# Fitting a minibinder to salivary protein SP01

A surface that mixes charged and oily side chains poses a chemical problem: a binder must cover the oily ones without stranding a charge away from water. Such a site lies on the 14.2 kDa salivary protein SP01 of the sand fly Phlebotomus argentipes, the target of this 65-residue helical minibinder. Every structure and binding outcome here is a computational prediction, not a measurement.

Target sequence: MKQLSFILLVVAALTLESNASSPKEICEKRHQDDDICVTYCEYSYYGFTNDEFKLDDEHINKLKDVLLNFEAIKDNEVDKTVAHLKKCANEAKAKQASDNTRKNCYSIVHYQRCAYVNDIFTFSAYDEAIRKNAATISITIRK

Starting binder: QPQFSMPKFYLREAERLAKQLKDGELSEMIEEYKAGKMTKEQFDEFMKELFKLLDDNGFFDEFDV

Here is the predicted structure of the unmutated complex.
């Protein structure tokens, strides 16, 4: 009886945690058979791109805002960061093709890699900012 | 459990290259990442080295066709 009650409480706690979904968890499950689209899927949830693989100014600025808000960059680094992200977005757009989802998913992988390689912020600072932003999104979708 | 959120795509390719090239040092870094044993500084260096390795082995060129 008491051991059964403890097991039910543990299962209930694990069930509650498994009902919490982050963009990373959702996207990795959705694309488990071909993970090239996982980055695109996550970036769509974050607003860094959309369902048409767009990397327009609004998408670039959303990534910059996340980096600034979660302290991966400082106020005086914003202009350099946007310039870098715009360069990366232009490279990614040049790789895109109509009606080729896998190639377009690769373009977002390129955008991410290009964005990571810079002298403004570190990989770990980027990762922390993205995780903190993702936590705010996960809370919103835990309904 | 890793401390940092490397996309699975990069980790899969890192594991593939470690086996293909028989790179014991890369294999050890991958295991340290997976075990959650990296500092921020170690992760930053690992990612820098990994991107250079992927680039040198033409990984990103494959996606340009």
């Amino acid at each position: 009886m008491k051991q059964l009650s403890f097991i039910l409480l543990v299962v209930a706690a694990l069930t509650l945690e498994s009902n919490a979904s982050s963009p990373k968890e959702i996207c990795e499950k959705r694309h488990q058979d071909d993970d090239i689209c996982v980055t695109y899927c996550e970036y769509s949830y974050y607003g860094f791109t959309n369902d048409e693989f767009k990397l327009d100014d609004e998408h670039i600025n959303k990534l910059k805002d996340v980096l600034l808000n979660f302290e991966a960059i400082k106020d005086n680094e914003v202009d350099k960061t946007v310039a870098h992200l715009k360069k990366c977005a232009n490279e990614a757009k040049a790789k895109q093709a109509s009606d080729n989802t896998r190639k377009n998913c690769y373009s977002i992988v390129h955008y991410q890699r290009c964005a990571y390689v810079n002298d403004i912020f570190t990989f770990s600072a980027y990762d922390e900012a993205i995780r903190k932003n993702a936590a705010t999104i996960s809370i919103t979708i835990r309904k | 459990q890793p401390q940092f959120s490397m996309p699975k795509f990069y980790l899969r390719e890192a594991e593939r290259l470690a086996k293909q090239l028989k790179d014991g040092e890369l294999s050890e870094m991958i295991e340290e990442y997976k075990a959650g044993k990296m500092t921020k500084e170690q992760f930053d260096e690992f990612m820098k080295e990994l991107f250079k390795l992927l680039d040198d082995n033409g990984f990103f060129d494959e996606f340009d066709v």

Each candidate adds mutations to the working design, the best binder so far, and is compared with it.

## p.Lys40Tyr, p.Phe51Leu and p.Phe63His

Q: In binder helix 3, Lys40 pairs with target Glu128, and Phe51 lies against target Arg113, Tyr116, Val117 and Phe123. Phe63, in helix 4, touches target Ile36 and Tyr106. Is predicted binding stronger or weaker with these mutations?

A: Much weaker. The model cannot place this candidate reliably, so no single mutation can be blamed.

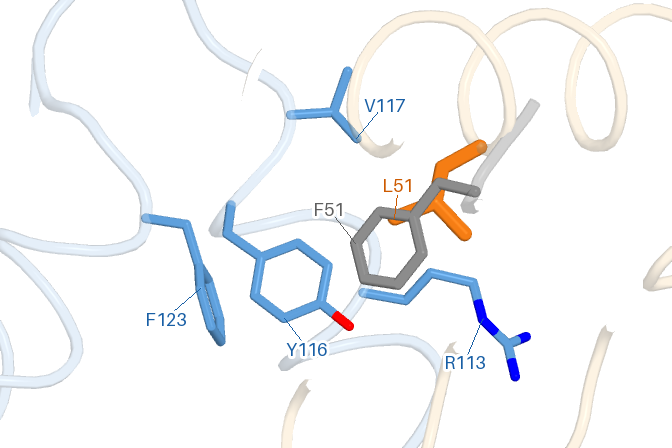
Binder p.Phe51Leu beside target Arg113, Tyr116, Val117 and Phe123, with the old side chain gray, the new one orange and target residues blue. Only one of the repeated predictions is pictured each time, with dashes for its possible hydrogen bonds; some don't hold up in repeat predictions, and the text doesn't count them.

## p.Gln3Asp, p.Lys8Ala and p.Met47Ser

Q: Binder loop residue Gln3 grazes target Arg131, Lys8 in helix 1 rests on target Glu28, and Met47 in helix 3 rests on target Phe123. Predicted gain, loss or no change?

A: Loss. Asp3 makes a backbone hydrogen bond with target Arg131 and Ser47 still meets Phe123, but Ala8 only brushes target Asp35. The shorter side chains may cover too little surface, though their effects cannot be separated.

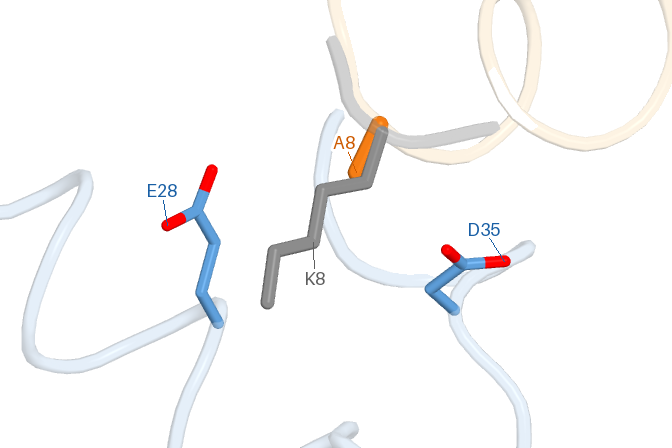
Binder p.Lys8Ala with target Glu28 and Asp35.

## p.Tyr10Gln

Q: Tyr10, in binder helix 1, leans on target Val109 and hydrogen-bonds to its backbone. How does modelled binding shift, if at all?

A: It shifts downward. Gln10 hydrogen-bonds to target Arg113 instead, and both binder ends lose contacts. A flexible amide probably fills this space less well than an aromatic ring.

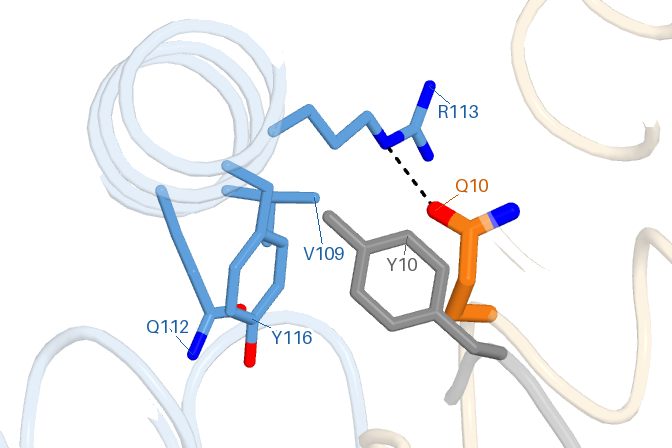
Binder p.Tyr10Gln among target Val109, Gln112, Arg113 and Tyr116.

## p.Lys8Arg

Q: Binder Lys8 lies against target Glu28. Should we expect stronger or weaker binding with arginine?

A: Neither; about equal. Arg8 keeps that contact and adds a hydrogen bond to the Glu28 backbone. Either long, positive side chain seems to suit this acidic patch.

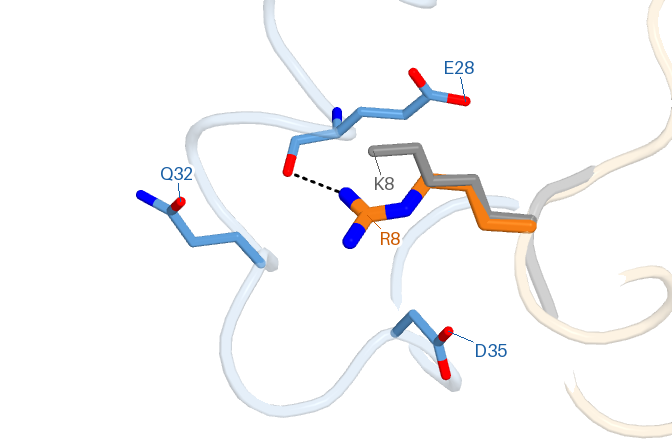
Binder p.Lys8Arg near target Glu28, Gln32 and Asp35.

## p.Asp44Leu and p.Phe60Asp

Q: Asp44, in binder helix 3, touches target Thr122 and hydrogen-bonds to the backbone of Phe123 and Ser124 and to the Ser124 side chain. Phe60, in helix 4, rests on target Arg113. Computed gain, loss or no change?

A: A large loss, with no dependable bound structure. Leucine's side chain cannot accept hydrogen bonds, and aspartate lacks phenylalanine's broad face; either could be responsible.

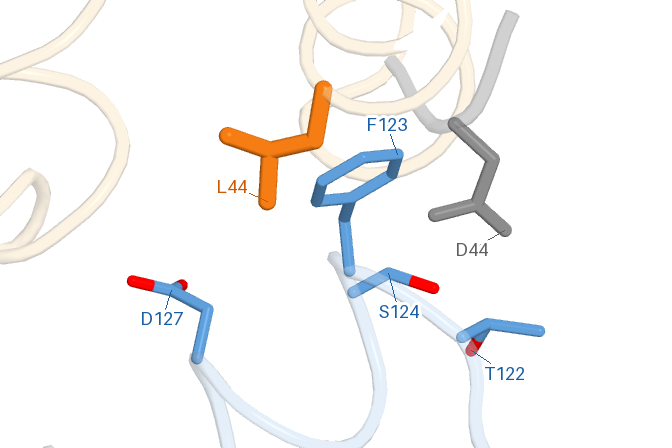
Binder p.Asp44Leu, laid onto the earlier design's pose, beside target Thr122, Phe123 and Ser124.

## p.Gln3Arg, p.Lys40Leu and p.Met47Arg

Q: Binder Gln3 skims target Arg131, Lys40 touches target Ser124 and pairs with Glu128, and Met47 covers target Phe123. Which way, if any, does predicted binding move?

A: Sharply downward. Arg3 finds no stable partner, and Leu40 gives up the salt bridge. Arg47 hydrogen-bonds to target Tyr116 and pairs with Asp127, while binder Ser5 loses its own bond to Asp127. The new salt bridge apparently cannot offset the losses.

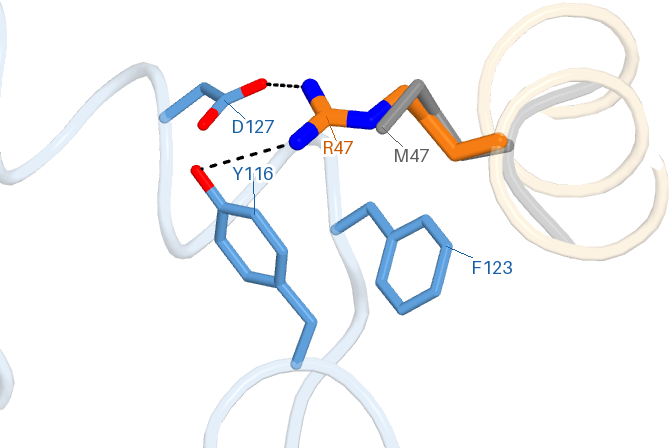
Binder p.Met47Arg with target Tyr116, Phe123 and Asp127.

## p.Asp64Gly

Q: Asp64, in the binder's tail, forms a salt bridge with target Lys95. Is modelled binding stronger or weaker with glycine?

A: About equal. Gly64 merely grazes target Ile36 and Arg102. A salt bridge at the end of a chain may be too exposed to contribute much.

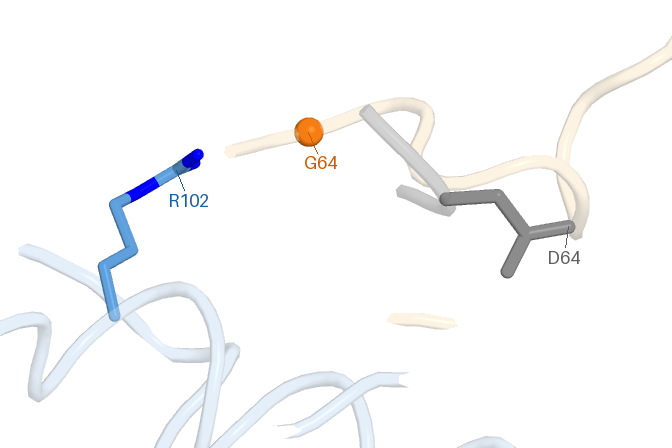
Binder p.Asp64Gly near target Arg102, with the old binder laid onto the new pose.

## p.Phe43Leu and p.Asp44Ala

Q: In binder helix 3, Phe43 sits against target Phe123 and Ser124, and Asp44 hydrogen-bonds to both. Predicted gain, loss or no change?

A: A large loss. Leu43 retains only target Phe123, Ala44 holds nothing steadily, and binder Phe51 slips off Phe123. Losing aspartate's hydrogen bonds is a plausible cause, though the missing ring may also matter.

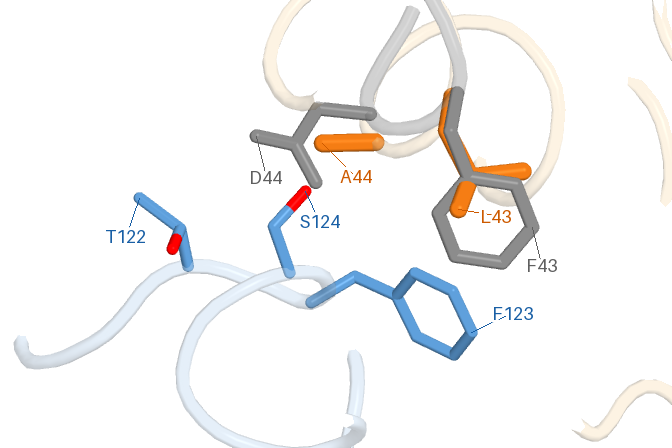
Binder p.Phe43Leu and p.Asp44Ala beside target Thr122, Phe123 and Ser124.

## p.Gln3Met and p.Lys8Arg

Q: Binder Gln3 scarcely reaches target Arg131, and Lys8 lies on target Glu28. How does computed binding shift, if at all?

A: It stays about level. Met3 remains peripheral, while Arg8 hydrogen-bonds to the backbone of target Glu28 and Gln32. These bonds may simply replace ones made with water.

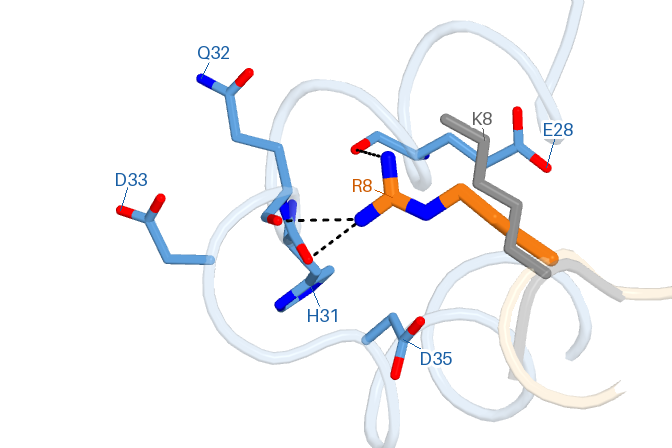
Binder p.Lys8Arg near target Glu28, His31, Gln32 and Asp35.

## p.Phe43Tyr and p.Phe63Leu

Q: Binder Phe43 contacts target Phe123 and Ser124; Phe63 contacts target Ile36 and Tyr106. Is predicted binding stronger or weaker?

A: Stronger, and this candidate becomes the working design. Tyr43 keeps the ring's contacts and adds a hydrogen bond to target Asp127, while Leu63 stays on Tyr106. Binder Ser5 lets go as Met6 and Pro7 find partners. The new hydroxyl is an appealing explanation, but neither mutation is tested alone.

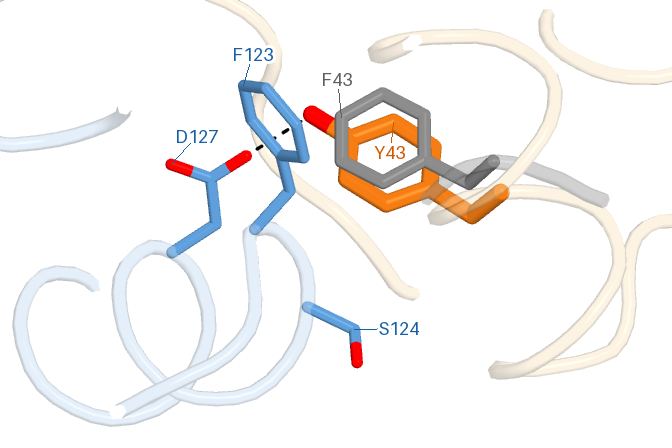
Binder p.Phe43Tyr with target Phe123, Ser124 and Asp127.

## p.Gln3Lys, p.Lys8Arg and p.Phe9Leu

Q: Binder Gln3 brushes target Arg131. In helix 1, Lys8 now touches target Glu28 and Asp35, and Phe9 sits on target Ile36 and Val109. Modelled gain, loss or no change?

A: Gain, so all three mutations join the working design. Lys3 stays marginal. Arg8 pairs with target Asp35 and hydrogen-bonds to the Glu28 and His31 backbone, while Leu9 lies on target Asp35 and Val109. Since arginine alone made little difference earlier, the smaller leucine may help the helix settle.

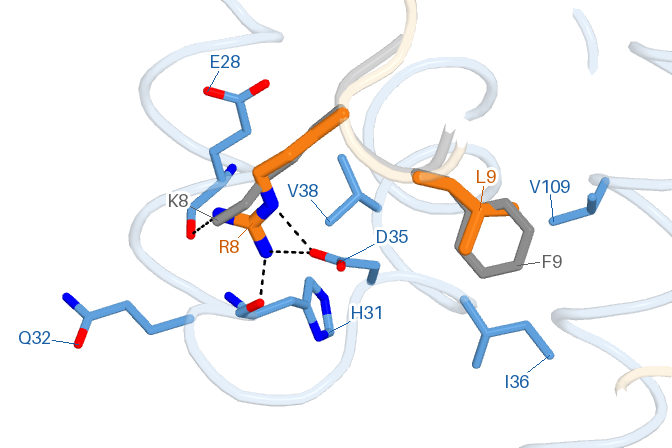
Binder p.Lys8Arg and p.Phe9Leu near target Glu28, His31, Asp35, Ile36 and Val109.

## p.Lys22Gly

Q: Lys22, in a binder loop, has no lasting contact with the target. Does predicted binding shift?

A: Not appreciably. Gly22 is also out of reach, which probably explains the tolerance.

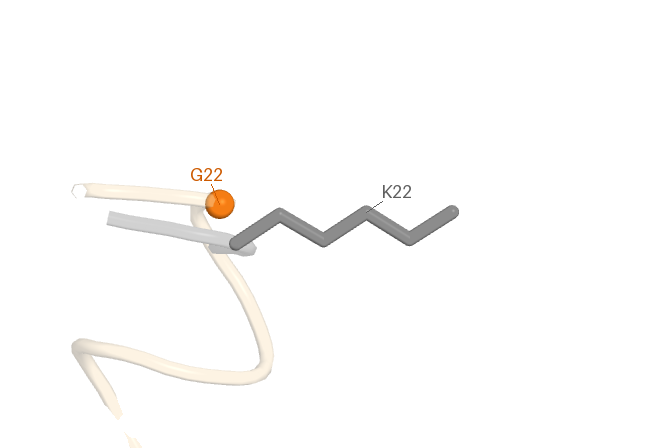
Binder p.Lys22Gly, with no target residue close enough to draw.

## p.Arg8Ile, p.Arg12Ser and p.Asp55Glu

Q: Arg8 and Arg12, in binder helix 1, both pair with target Asp35 and hydrogen-bond to nearby backbone. Asp55, in helix 3, now pairs with target Arg113. Is computed binding stronger or weaker?

A: Neither; about equal. Ile8 lies against target Glu28, Asp35 and Val38, Ser12 hydrogen-bonds to Asp35, and Glu55 keeps its salt bridge. Packing and a neutral hydrogen bond can apparently stand in for the positive charges.

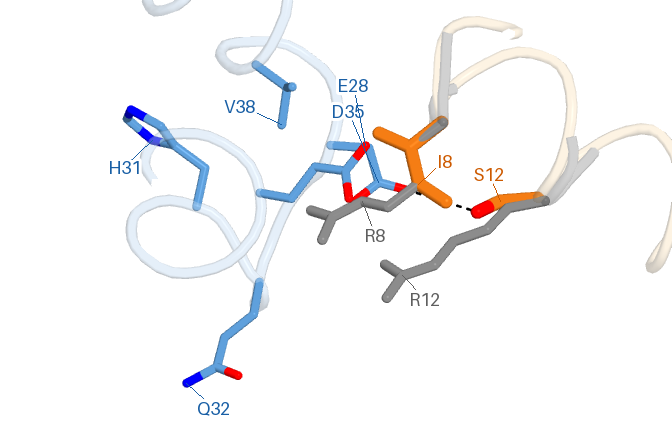
Binder p.Arg8Ile and p.Arg12Ser near target Glu28, Asp35 and Val38.

## p.Asp44Leu, p.Asp55Phe and p.Leu63Val

Q: Binder Asp44 hydrogen-bonds to target Ser124, Asp55 pairs with target Arg113, and Leu63 touches target Ile36 and Tyr106. Expected gain, loss or no change?

A: A large loss, with no trustworthy placement. Once again a steep drop accompanies removal of Asp44, although the other mutations may contribute.

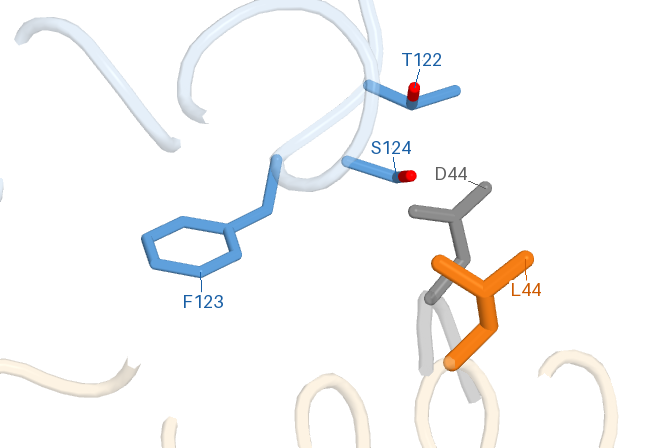
Binder p.Asp44Leu beside target Thr122, Phe123 and Ser124.

## p.Tyr10Phe

Q: Binder Tyr10 now rests on target Gln112 and Tyr116, hydrogen-bonding to Gln112. How does modelled binding shift, if at all?

A: It hardly moves. Phe10 only lightly touches target Val109, Gln112 and Tyr116. Together with the earlier glutamine result, this suggests that the ring matters more than its hydroxyl.

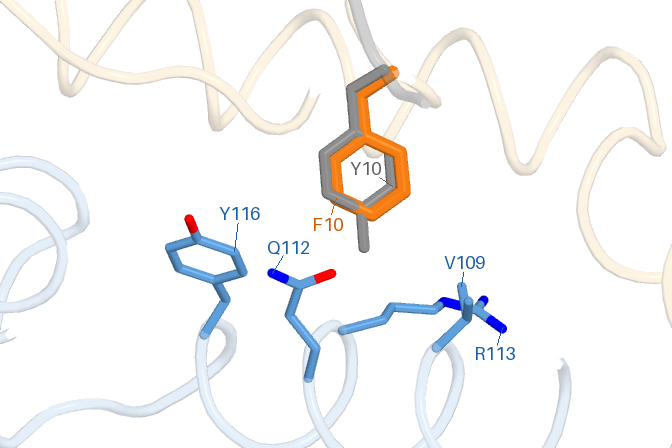
Binder p.Tyr10Phe among target Val109, Gln112 and Tyr116.

## p.Leu9Ile, p.Met47Gln and p.Asp55Phe

Q: Binder Leu9 contacts target Asp35 and Val109, Met47 covers target Phe123, and Asp55 pairs with target Arg113. Is predicted binding stronger or weaker?

A: Much weaker. Ile9 moves to target Ile36, and binder Arg8 loses its hydrogen bonds and salt bridge. Gln47 hydrogen-bonds to target Tyr116, while Phe55 finds no steady partner. Isoleucine's branching near the backbone may displace helix 1, but the polar Gln47 and the lost Asp55 charge are also suspects.

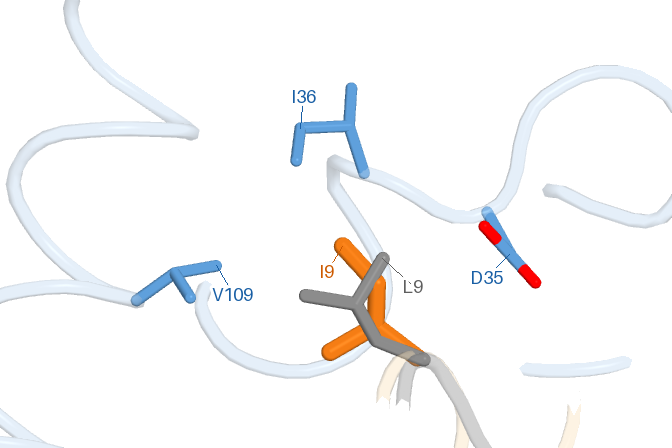
Binder p.Leu9Ile with target Asp35, Ile36 and Val109.

## p.Phe51Leu

Q: Phe51, in binder helix 3, spans target Arg113, Tyr116, Val117 and Phe123. Computed gain, loss or no change?

A: Gain, and the mutation is kept. Leu51 touches only target Phe123, but binder Met47 now reaches target Tyr116 and binder Ser5 regains its backbone hydrogen bond to target Asp127. Contacts with target Gln112 are lost. A smaller side chain may let its neighbours seat better. The first candidate also carried this mutation, so its drop probably reflects the accompanying mutations or the different background.

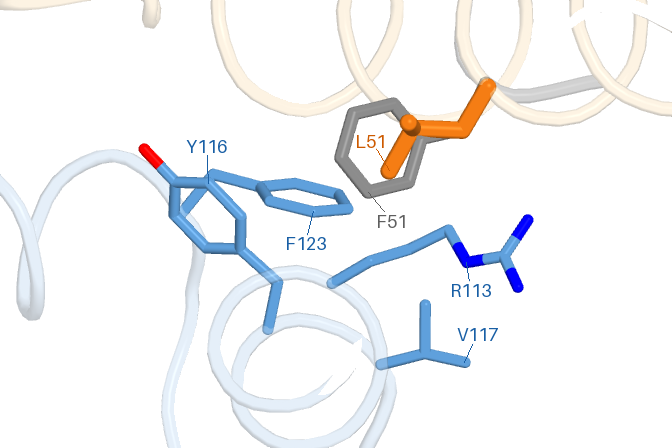
Binder p.Phe51Leu beside target Arg113, Tyr116, Val117 and Phe123.

## What the predictions favor

The best design carries p.Gln3Lys, p.Lys8Arg, p.Phe9Leu, p.Phe43Tyr, p.Phe51Leu and p.Phe63Leu. Its interface is confidently modelled, and it is predicted to bind far better than the starting binder.

Final binder: QPKFSMPRLYLREAERLAKQLKDGELSEMIEEYKAGKMTKEQYDEFMKELLKLLDDNGFFDELDV

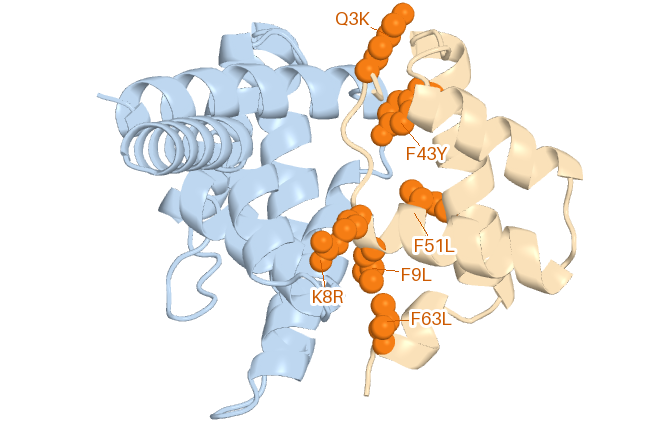
The final complex, with the target pale blue, the binder pale orange and side chains that differ from the start as orange spheres.

Around target Phe123 and Ser124, the predictions favor binder Asp44 as a hydrogen-bond acceptor, Tyr43 reaching to target Asp127, and flexible, oily Met47 and Leu51. They also favor keeping binder Lys40 opposite target Glu128 and an acid at position 55 opposite target Arg113.

In binder helix 1, they favor leucine at 9 against target Val109 and an aromatic ring at 10 near target Tyr116. Arginines at 8 and 12 suit the target's acidic Glu28 and Asp35, though isoleucine and serine are tolerated together. In helix 4, Phe60 and Leu63 cover target Arg113, Tyr106 and Ile36. Binder positions 3, 22 and 64 appear permissive.

The predictions argue against glutamine at binder position 10, nonpolar replacements at 40, 44 or 55, and polar ones at 47, although only the first is tested alone. They also caution against bulk for its own sake: at position 51, the smaller leucine touches less of the target yet gives stronger predicted binding.